The target is a DUF4258 domain-containing protein: MKIKYTTHAEERISCRFIKKEWVRKAINNPDKTIDVKNGKKQAIKKINSDKISVIYAEENNEIVVVTVYWGE

The starting antibody Fv, with each chain numbered sequentially: VH: QVQLVQSGAEVKKPGASVKVSCKASGYTFTENGMHWVRQAPGQGLEWMGRINAKNGDTKYAPRLQDRVTMTRDTSTSTVYMELSSLRSEDTAVYYCARLNKKNLSLDYWGQGTTVTVSS VL: DVVMTQSPLSLPVTLGQPASISCKSSQSLTLAGVPTELNWFQQRPGQSPRRLIYEASNRASGVPDRFSGSGSGTDFTLKISRVEAEDVGVYYCMQGLQLPYTFGQGTRLEIK

Modelled complex:
Amino acid sequence: MKIKYTTHAEERISCRFIKKEWVRKAINNPDKTIDVKNGKKQAIKKINSDKISVIYAEENNEIVVVTVYWGE
Amino acid sequence: QVQLVQSGAEVKKPGASVKVSCKASGYTFTENGMHWVRQAPGQGLEWMGRINAKNGDTKYAPRLQDRVTMTRDTSTSTVYMELSSLRSEDTAVYYCARLNKKNLSLDYWGQGTTVTVSS
Amino acid sequence: DVVMTQSPLSLPVTLGQPASISCKSSQSLTLAGVPTELNWFQQRPGQSPRRLIYEASNRASGVPDRFSGSGSGTDFTLKISRVEAEDVGVYYCMQGLQLPYTFGQGTRLEIK
């Protein structure tokens, strides 16, 4: 499934020192997925000794990453 | 102990350039971003831009984009901010501040560098 | 750019009394499922700014518990439950949601 990133998500990945490889792992093989507001989902994945959360929308067989942050 | 130590005060004439340094210690330099914020005398804070210490990528405030350059040297854990074509309005205290990657707050600030631009 | 507006700009307070500072943004800082990127800083006379509050309501390490932050959307508040002499200075809010980061004008807190 194709993964796209908003400009905001790109900035958050950069400034939080999160690797896109970790974002892809969270989307493709999450430890937990939660429905959040506005039809978006939160994928949670353990990375090293912490977790990342990926907020994304699903549109026409595409995944649009809205933002990423450390923790749940 | 995280410390950000900046270079000393500078007096410049209009049209010149200034380059301020910010040496970081007490943390992994390449795992945090560095931001620059300035404060004109008696006025508030203005964000100037930031640099990713790992790869050197920069983003600048649009008002300053044509005149500001930020660089870093990973071997000395030092970030530099250069402002060219100085004007009297650039008279300010210039601060470096570290962005906390987990909560996106400016958690540690340098002591400030006074730059005075006068004829 | 997101405009951050503080009120009041000048805040004289009697020692031991509460103080409250408002910060309003020109657009919502709230995104669903995302920590709110609203920060508060204290600048004592002649000093660098110091982080007080991050993510709207989280007190930074070493900040006394008399400081608290609250709010969401466009309206945010910094409260000091009992003002002490060491609290004299200028307080700034800052949004970190989008570049350029922008600060409020500052609120000068003084003991009357």

All structures and binding outcomes below come from computation, not from measurement.

Round 1 combines H:L104F/L:L31K/L:G96Y and ranks worse than the start. (H: and L: mark the antibody's heavy and light chains, and target residues carry no prefix.) Originally, H:L104 rests against R12, C15 and R16, L:L31 lies against the target's H8, and L:G96 makes a backbone hydrogen bond to R12. The variant cannot be placed reliably on the target, and no single mutation can be blamed. The start remains the reference, the best design so far, on which the next variant is built.

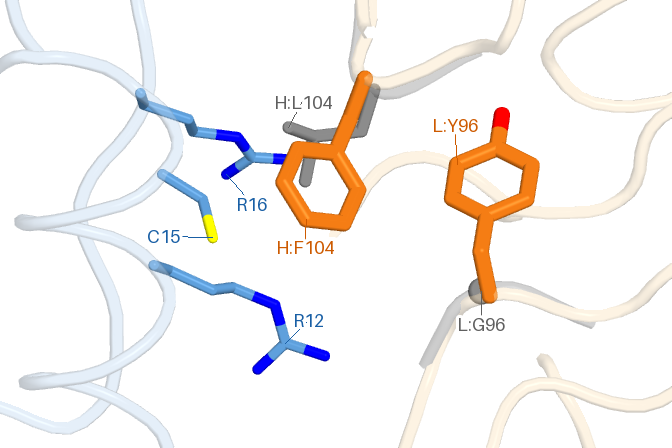
H:L104F and L:G96Y near R12, C15 and R16, with old side chains in gray, new ones in orange and target residues in blue. The close-ups each come from a single predicted structure, whose polar contacts are dashed; the text follows the consensus of the predictions, so the two can differ.

Round 2 tries H:N32Q, which is predicted to bind better. Glutamine keeps the amide of this CDR-H1 residue and extends it by one carbon. Both versions only graze F17, so the contacts don't explain the gain. H:N32Q joins the reference.

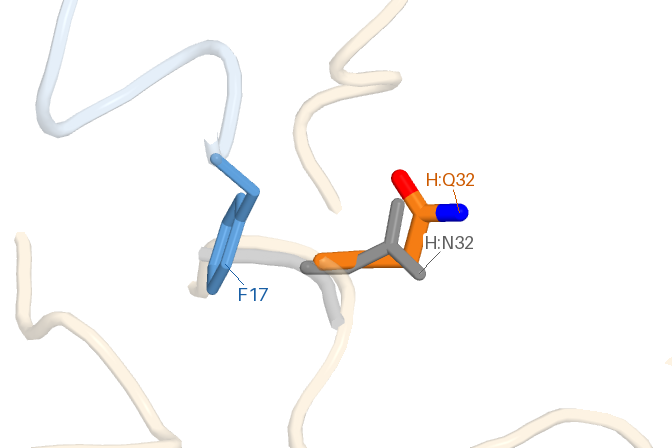
H:N32Q beside the target's F17.

In round 3, H:G33Y/H:R50P/L:G33A comes out far behind in the prediction and is dropped. In the reference, H:G33 brushes F17, H:R50 in CDR-H2 forms a salt bridge with E11, and L:G33 makes a backbone hydrogen bond to Y69. The variant has no dependable bound structure. Proline cannot pair with glutamate as arginine does, which is a plausible cost, but either glycine replacement could also contribute.

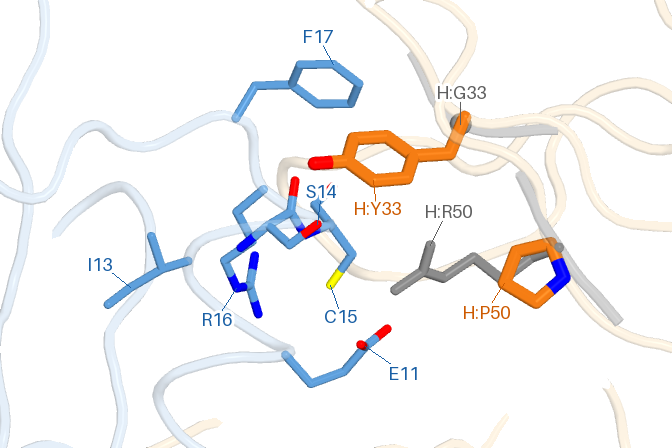
H:G33Y and H:R50P laid onto the reference's pose, near target residues including E11, C15 and F17.

H:K101Y, in round 4, ranks far worse. The CDR-H3 lysine lies against R16 and F17 and makes a backbone hydrogen bond to R16. Tyrosine keeps that packing and also reaches W70, but the hydrogen bond disappears. Fitting the ring may pull the backbone out of position, at a price the extra contact doesn't repay.

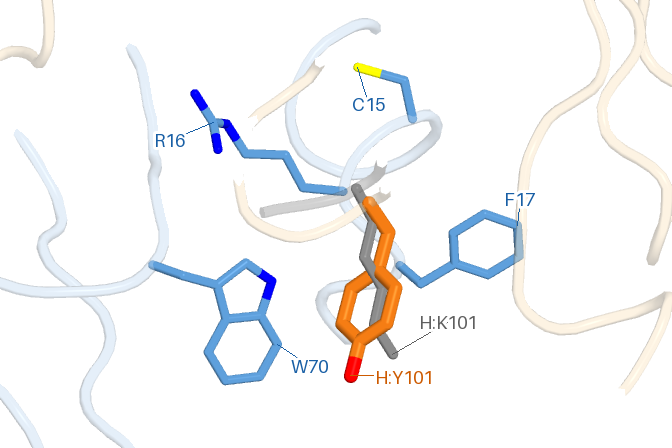
H:K101Y with the target's C15, R16, F17 and W70.

Round 5 tests H:K101W at the same position, and it is predicted to bind far worse. The model cannot settle on a placement, so the fate of the contacts with R16 and F17 is unknown. Together, the two aromatic variants suggest that this site favors a slim, flexible side chain. The lysine stays.

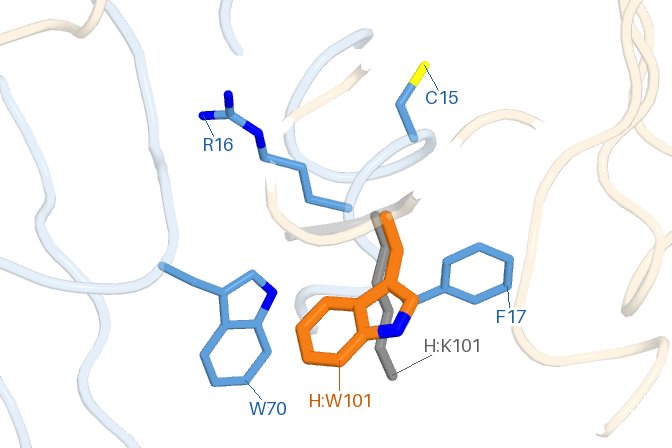
H:K101W with the target's C15, R16, F17 and W70.

With L:G96R, round 6 comes out behind in the prediction. This CDR-L3 position keeps its backbone hydrogen bond to R12, but now puts a positive charge beside that arginine. Neighboring L:L97 loses its own backbone bond to R12, while L:E37 gains a salt bridge to R12 and H:L99 settles against C15. Charge repulsion may outweigh those gains, and the reference is unchanged.

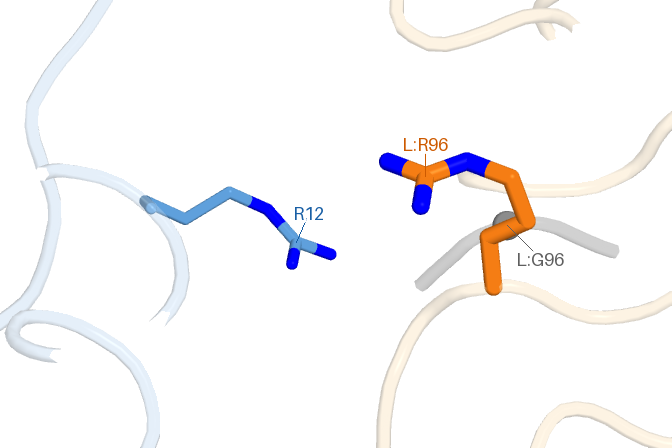
L:G96R beside the target's R12.

Round 7 makes H:K102S, which ranks far worse. The CDR-H3 lysine uses both parts of its side chain: the charged tip pairs with D50, and the long hydrocarbon stem suits its contact with W70. Serine preserves only the backbone hydrogen bond to R16. The lost side-chain interactions probably account for the drop, and H:K102 is retained.

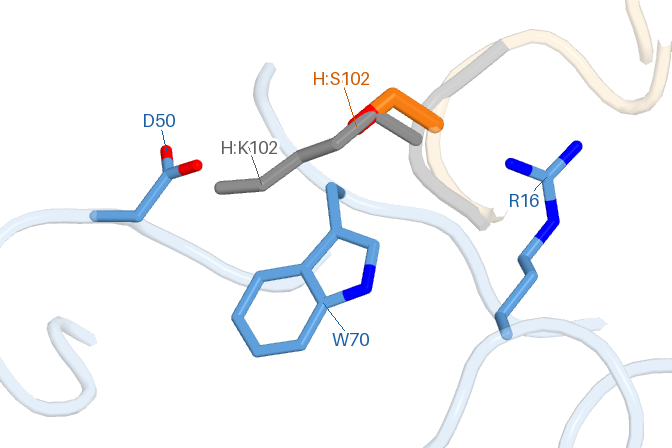
H:K102S with the target's R16, D50 and W70.

In round 8, H:G33L is predicted to bind worse. Where the CDR-H1 glycine hardly reaches F17, leucine presses against both C15 and F17, and H:L99 also gains contact with C15. The added packing doesn't explain the result, though the loop may need glycine's small size or backbone freedom. The mutation is set aside.

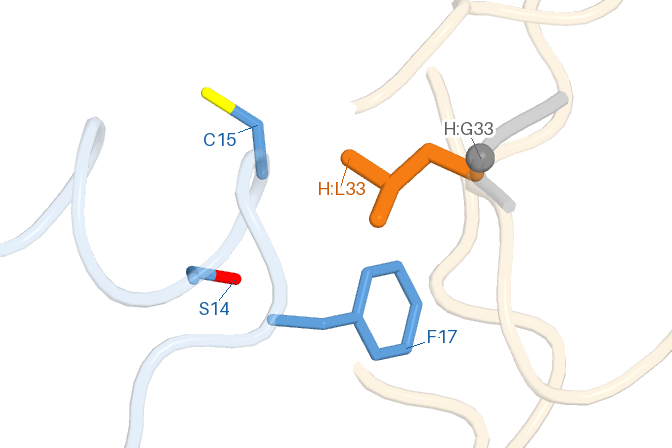
H:G33L near the target's S14, C15 and F17.

Round 9 brings L:L31Y, which comes out ahead in the prediction. In the current reference, this CDR-L1 leucine only skims the target's H8. Tyrosine lies against H8 and V66 and hydrogen-bonds to the V66 backbone, although L:L97 loses its backbone bond to R12. A ring tipped with a hydroxyl seems to suit a surface offering both packing and a backbone partner. The reference now carries H:N32Q/L:L31Y.

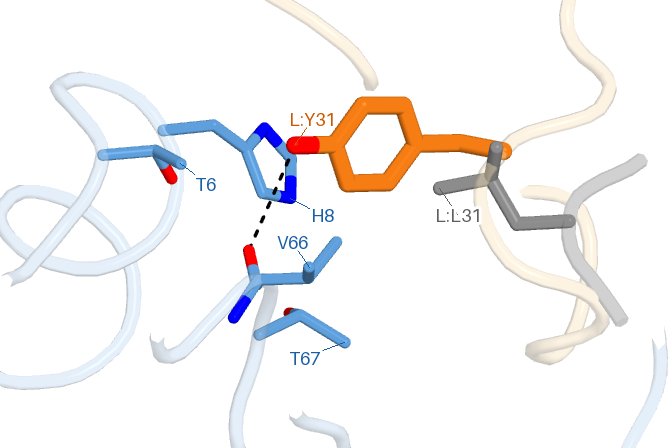
L:L31Y among the target's T6, H8, V66 and T67.

Round 10 revisits CDR-H1 with H:Q32H and ranks worse. Histidine makes only glancing contact with F17, just as glutamine and asparagine do. Nothing in these contacts accounts for the preference, but glutamine keeps its place.

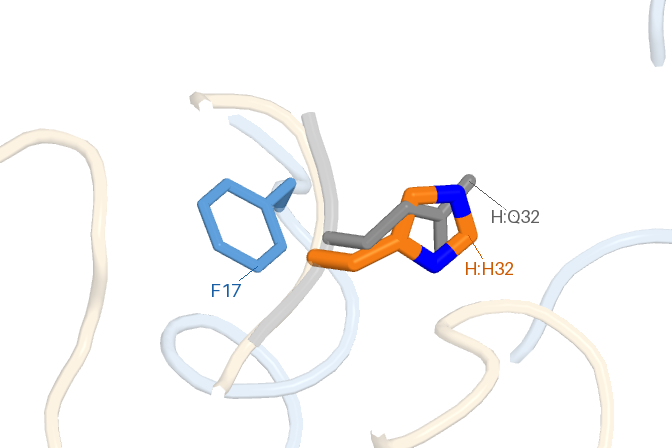
H:Q32H beside the target's F17.

The round 11 combination, H:K59Y/L:A32I/L:G96Y, is predicted to bind worse. H:K59 has a faint contact with E11, whereas its replacement finds no lasting partner. L:I32 leans on K37, replacing alanine's light contacts with I55, V66 and T67. L:Y96 keeps the backbone bond to R12, and L:E37 gains a salt bridge to that arginine. The cost cannot be assigned to any one mutation, and none is carried forward.

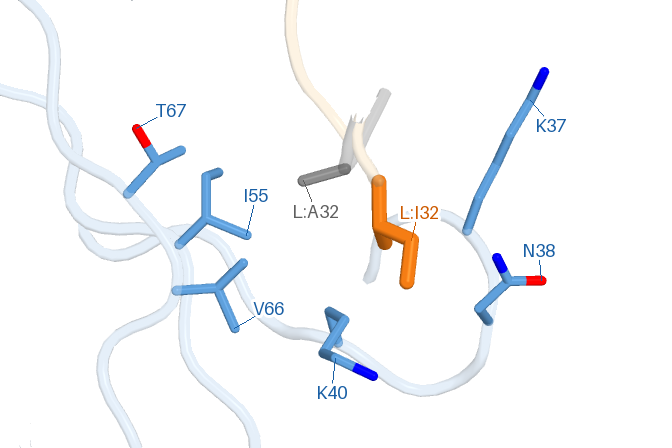
L:A32I near target residues including K37, I55, V66 and T67.

H:L99R comes out behind in the prediction for round 12. The CDR-H3 leucine sits at the edge of C15, while arginine brings positive charge close to R12. As in round 6, a salt bridge appears between L:E37 and R12, yet apparently fails to offset the repulsion. The reference keeps leucine.

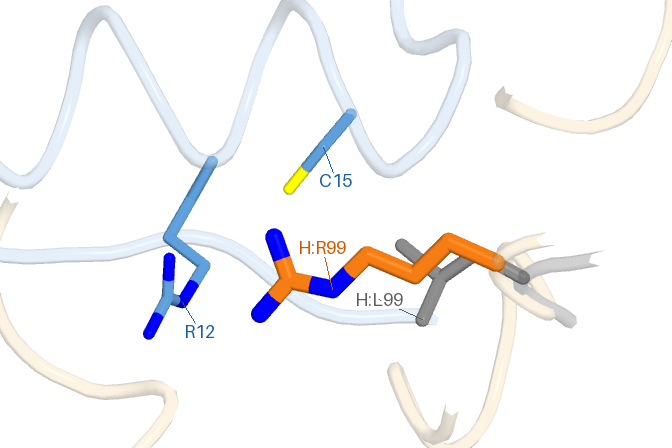
H:L99R near the target's R12 and C15.

Round 13 introduces H:L104Q and ranks far worse. Leucine nestles against R12, C15 and R16, but the more polar glutamine holds only R16. Both H:K101 and H:K102 lose their backbone bonds to R16, and L:Y31 leaves the target's H8. The light chain gains backbone bonds from L:G33 to Y69 and from L:L97 to R12, plus packing between L:P35 and Y69. The leucine, which stays, probably anchors CDR-H3 by fitting against the cysteine and the nonpolar stems of the arginines.

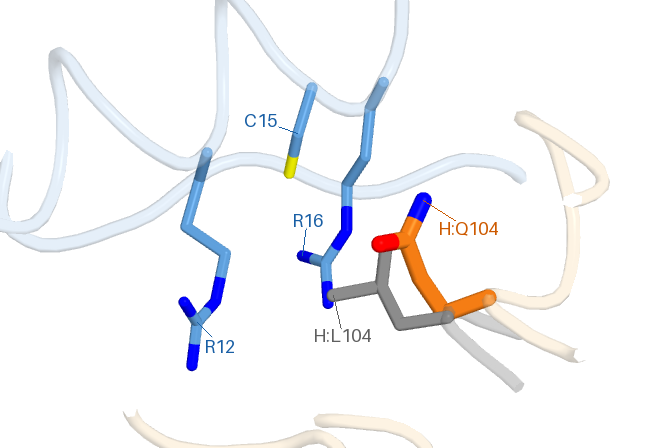
H:L104Q with the target's R12, C15 and R16.

In round 14, L:G96T is predicted to bind better. The backbone bond to R12 persists, and the contact changes appear in CDR-L1. L:A32 meets K37, L:G33 makes a backbone bond to Y69, and L:P35 rests on Y69, while L:Y31 loses its packing with the target's H8. A compact, neutral threonine may help seat the light chain without arginine's bulk or charge. The reference becomes H:N32Q/L:L31Y/L:G96T.

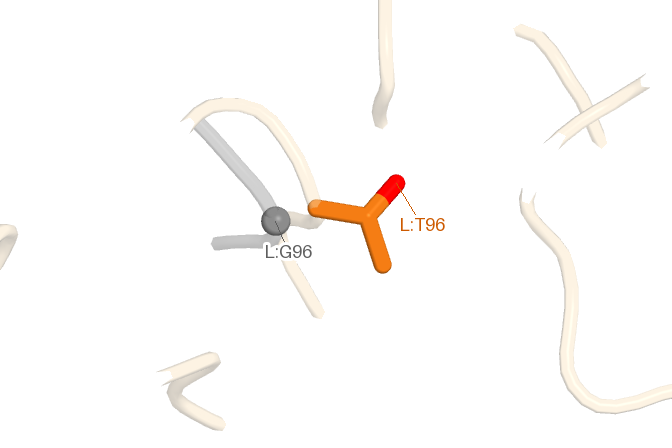
L:G96T, with no target residue close enough to be drawn.

Round 15 applies H:N103D/L:G33N/L:E37D and comes out ahead in the prediction. L:N33 keeps the backbone bond to Y69 and adds packing and a hydrogen bond with Q42. The shorter L:D37 forms a salt bridge with R12, where glutamate paired with R16. H:D103 only grazes R16, as asparagine did. Nearby, L:Y31 gains a hydrogen bond to the backbone of K37, and L:A32 moves from K37 to V36. The new amide contact and extra negative charge near the arginines could both help, but the mutations were not tested separately. All three are kept.

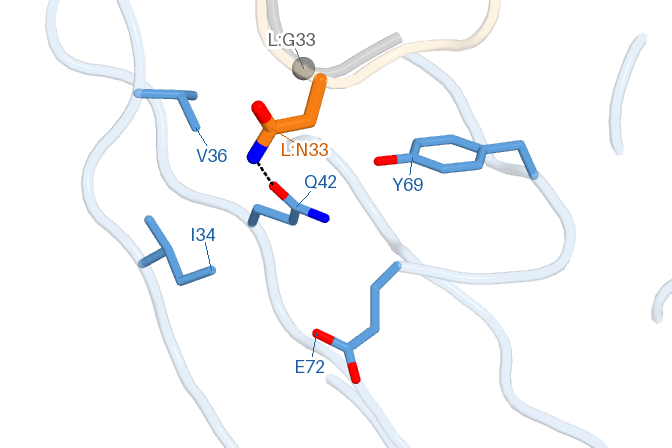
L:G33N near target residues including V36, Q42 and Y69.

The best design overall carries H:N32Q/H:N103D/L:L31Y/L:G33N/L:E37D/L:G96T. It is predicted to bind far better than the start, and its interface is modelled with confidence.

Its sequence is: VH: QVQLVQSGAEVKKPGASVKVSCKASGYTFTEQGMHWVRQAPGQGLEWMGRINAKNGDTKYAPRLQDRVTMTRDTSTSTVYMELSSLRSEDTAVYYCARLNKKDLSLDYWGQGTTVTVSS VL: DVVMTQSPLSLPVTLGQPASISCKSSQSLTYANVPTDLNWFQQRPGQSPRRLIYEASNRASGVPDRFSGSGSGTDFTLKISRVEAEDVGVYYCMQTLQLPYTFGQGTRLEIK

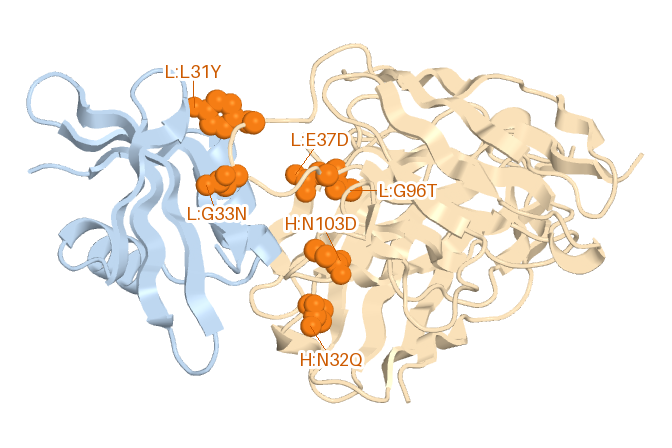
The whole final complex, with the target in pale blue, the antibody in pale orange and side chains that differ from the start as orange spheres.

For this target, the predictions favor a heavy chain that grips the stretch from E11 to F17. That means leucine at H:104 against R12, C15 and R16, a flexible lysine at H:101 along R16 and F17, and another lysine at H:102 reaching D50 and W70. Both lysines also make backbone bonds to R16, and every single mutation tried at these three positions ranks far worse. H:R50 pairs with E11 and H:N52 rests on F17, though neither was tested alone. In CDR-H1, glutamine is favored at H:32 and glycine at H:33, for reasons the contacts leave open.

On the light chain, the predictions favor tyrosine at L:31, able to hydrogen-bond to the target's backbone, and a small, neutral threonine at L:96, which joins L:L97 in making backbone bonds to R12. Asparagine at L:33 facing Q42 and aspartate at L:37 facing R12 are supported only as a package with H:D103. Nonpolar L:V34 and L:P35 cover Y69.

The changes to avoid are new positive charge beside R12, aromatic rings at H:101, a short neutral residue at H:102 and a polar one at H:104. Extra packing alone is a poor guide, since variants that touch more of the target can still rank worse.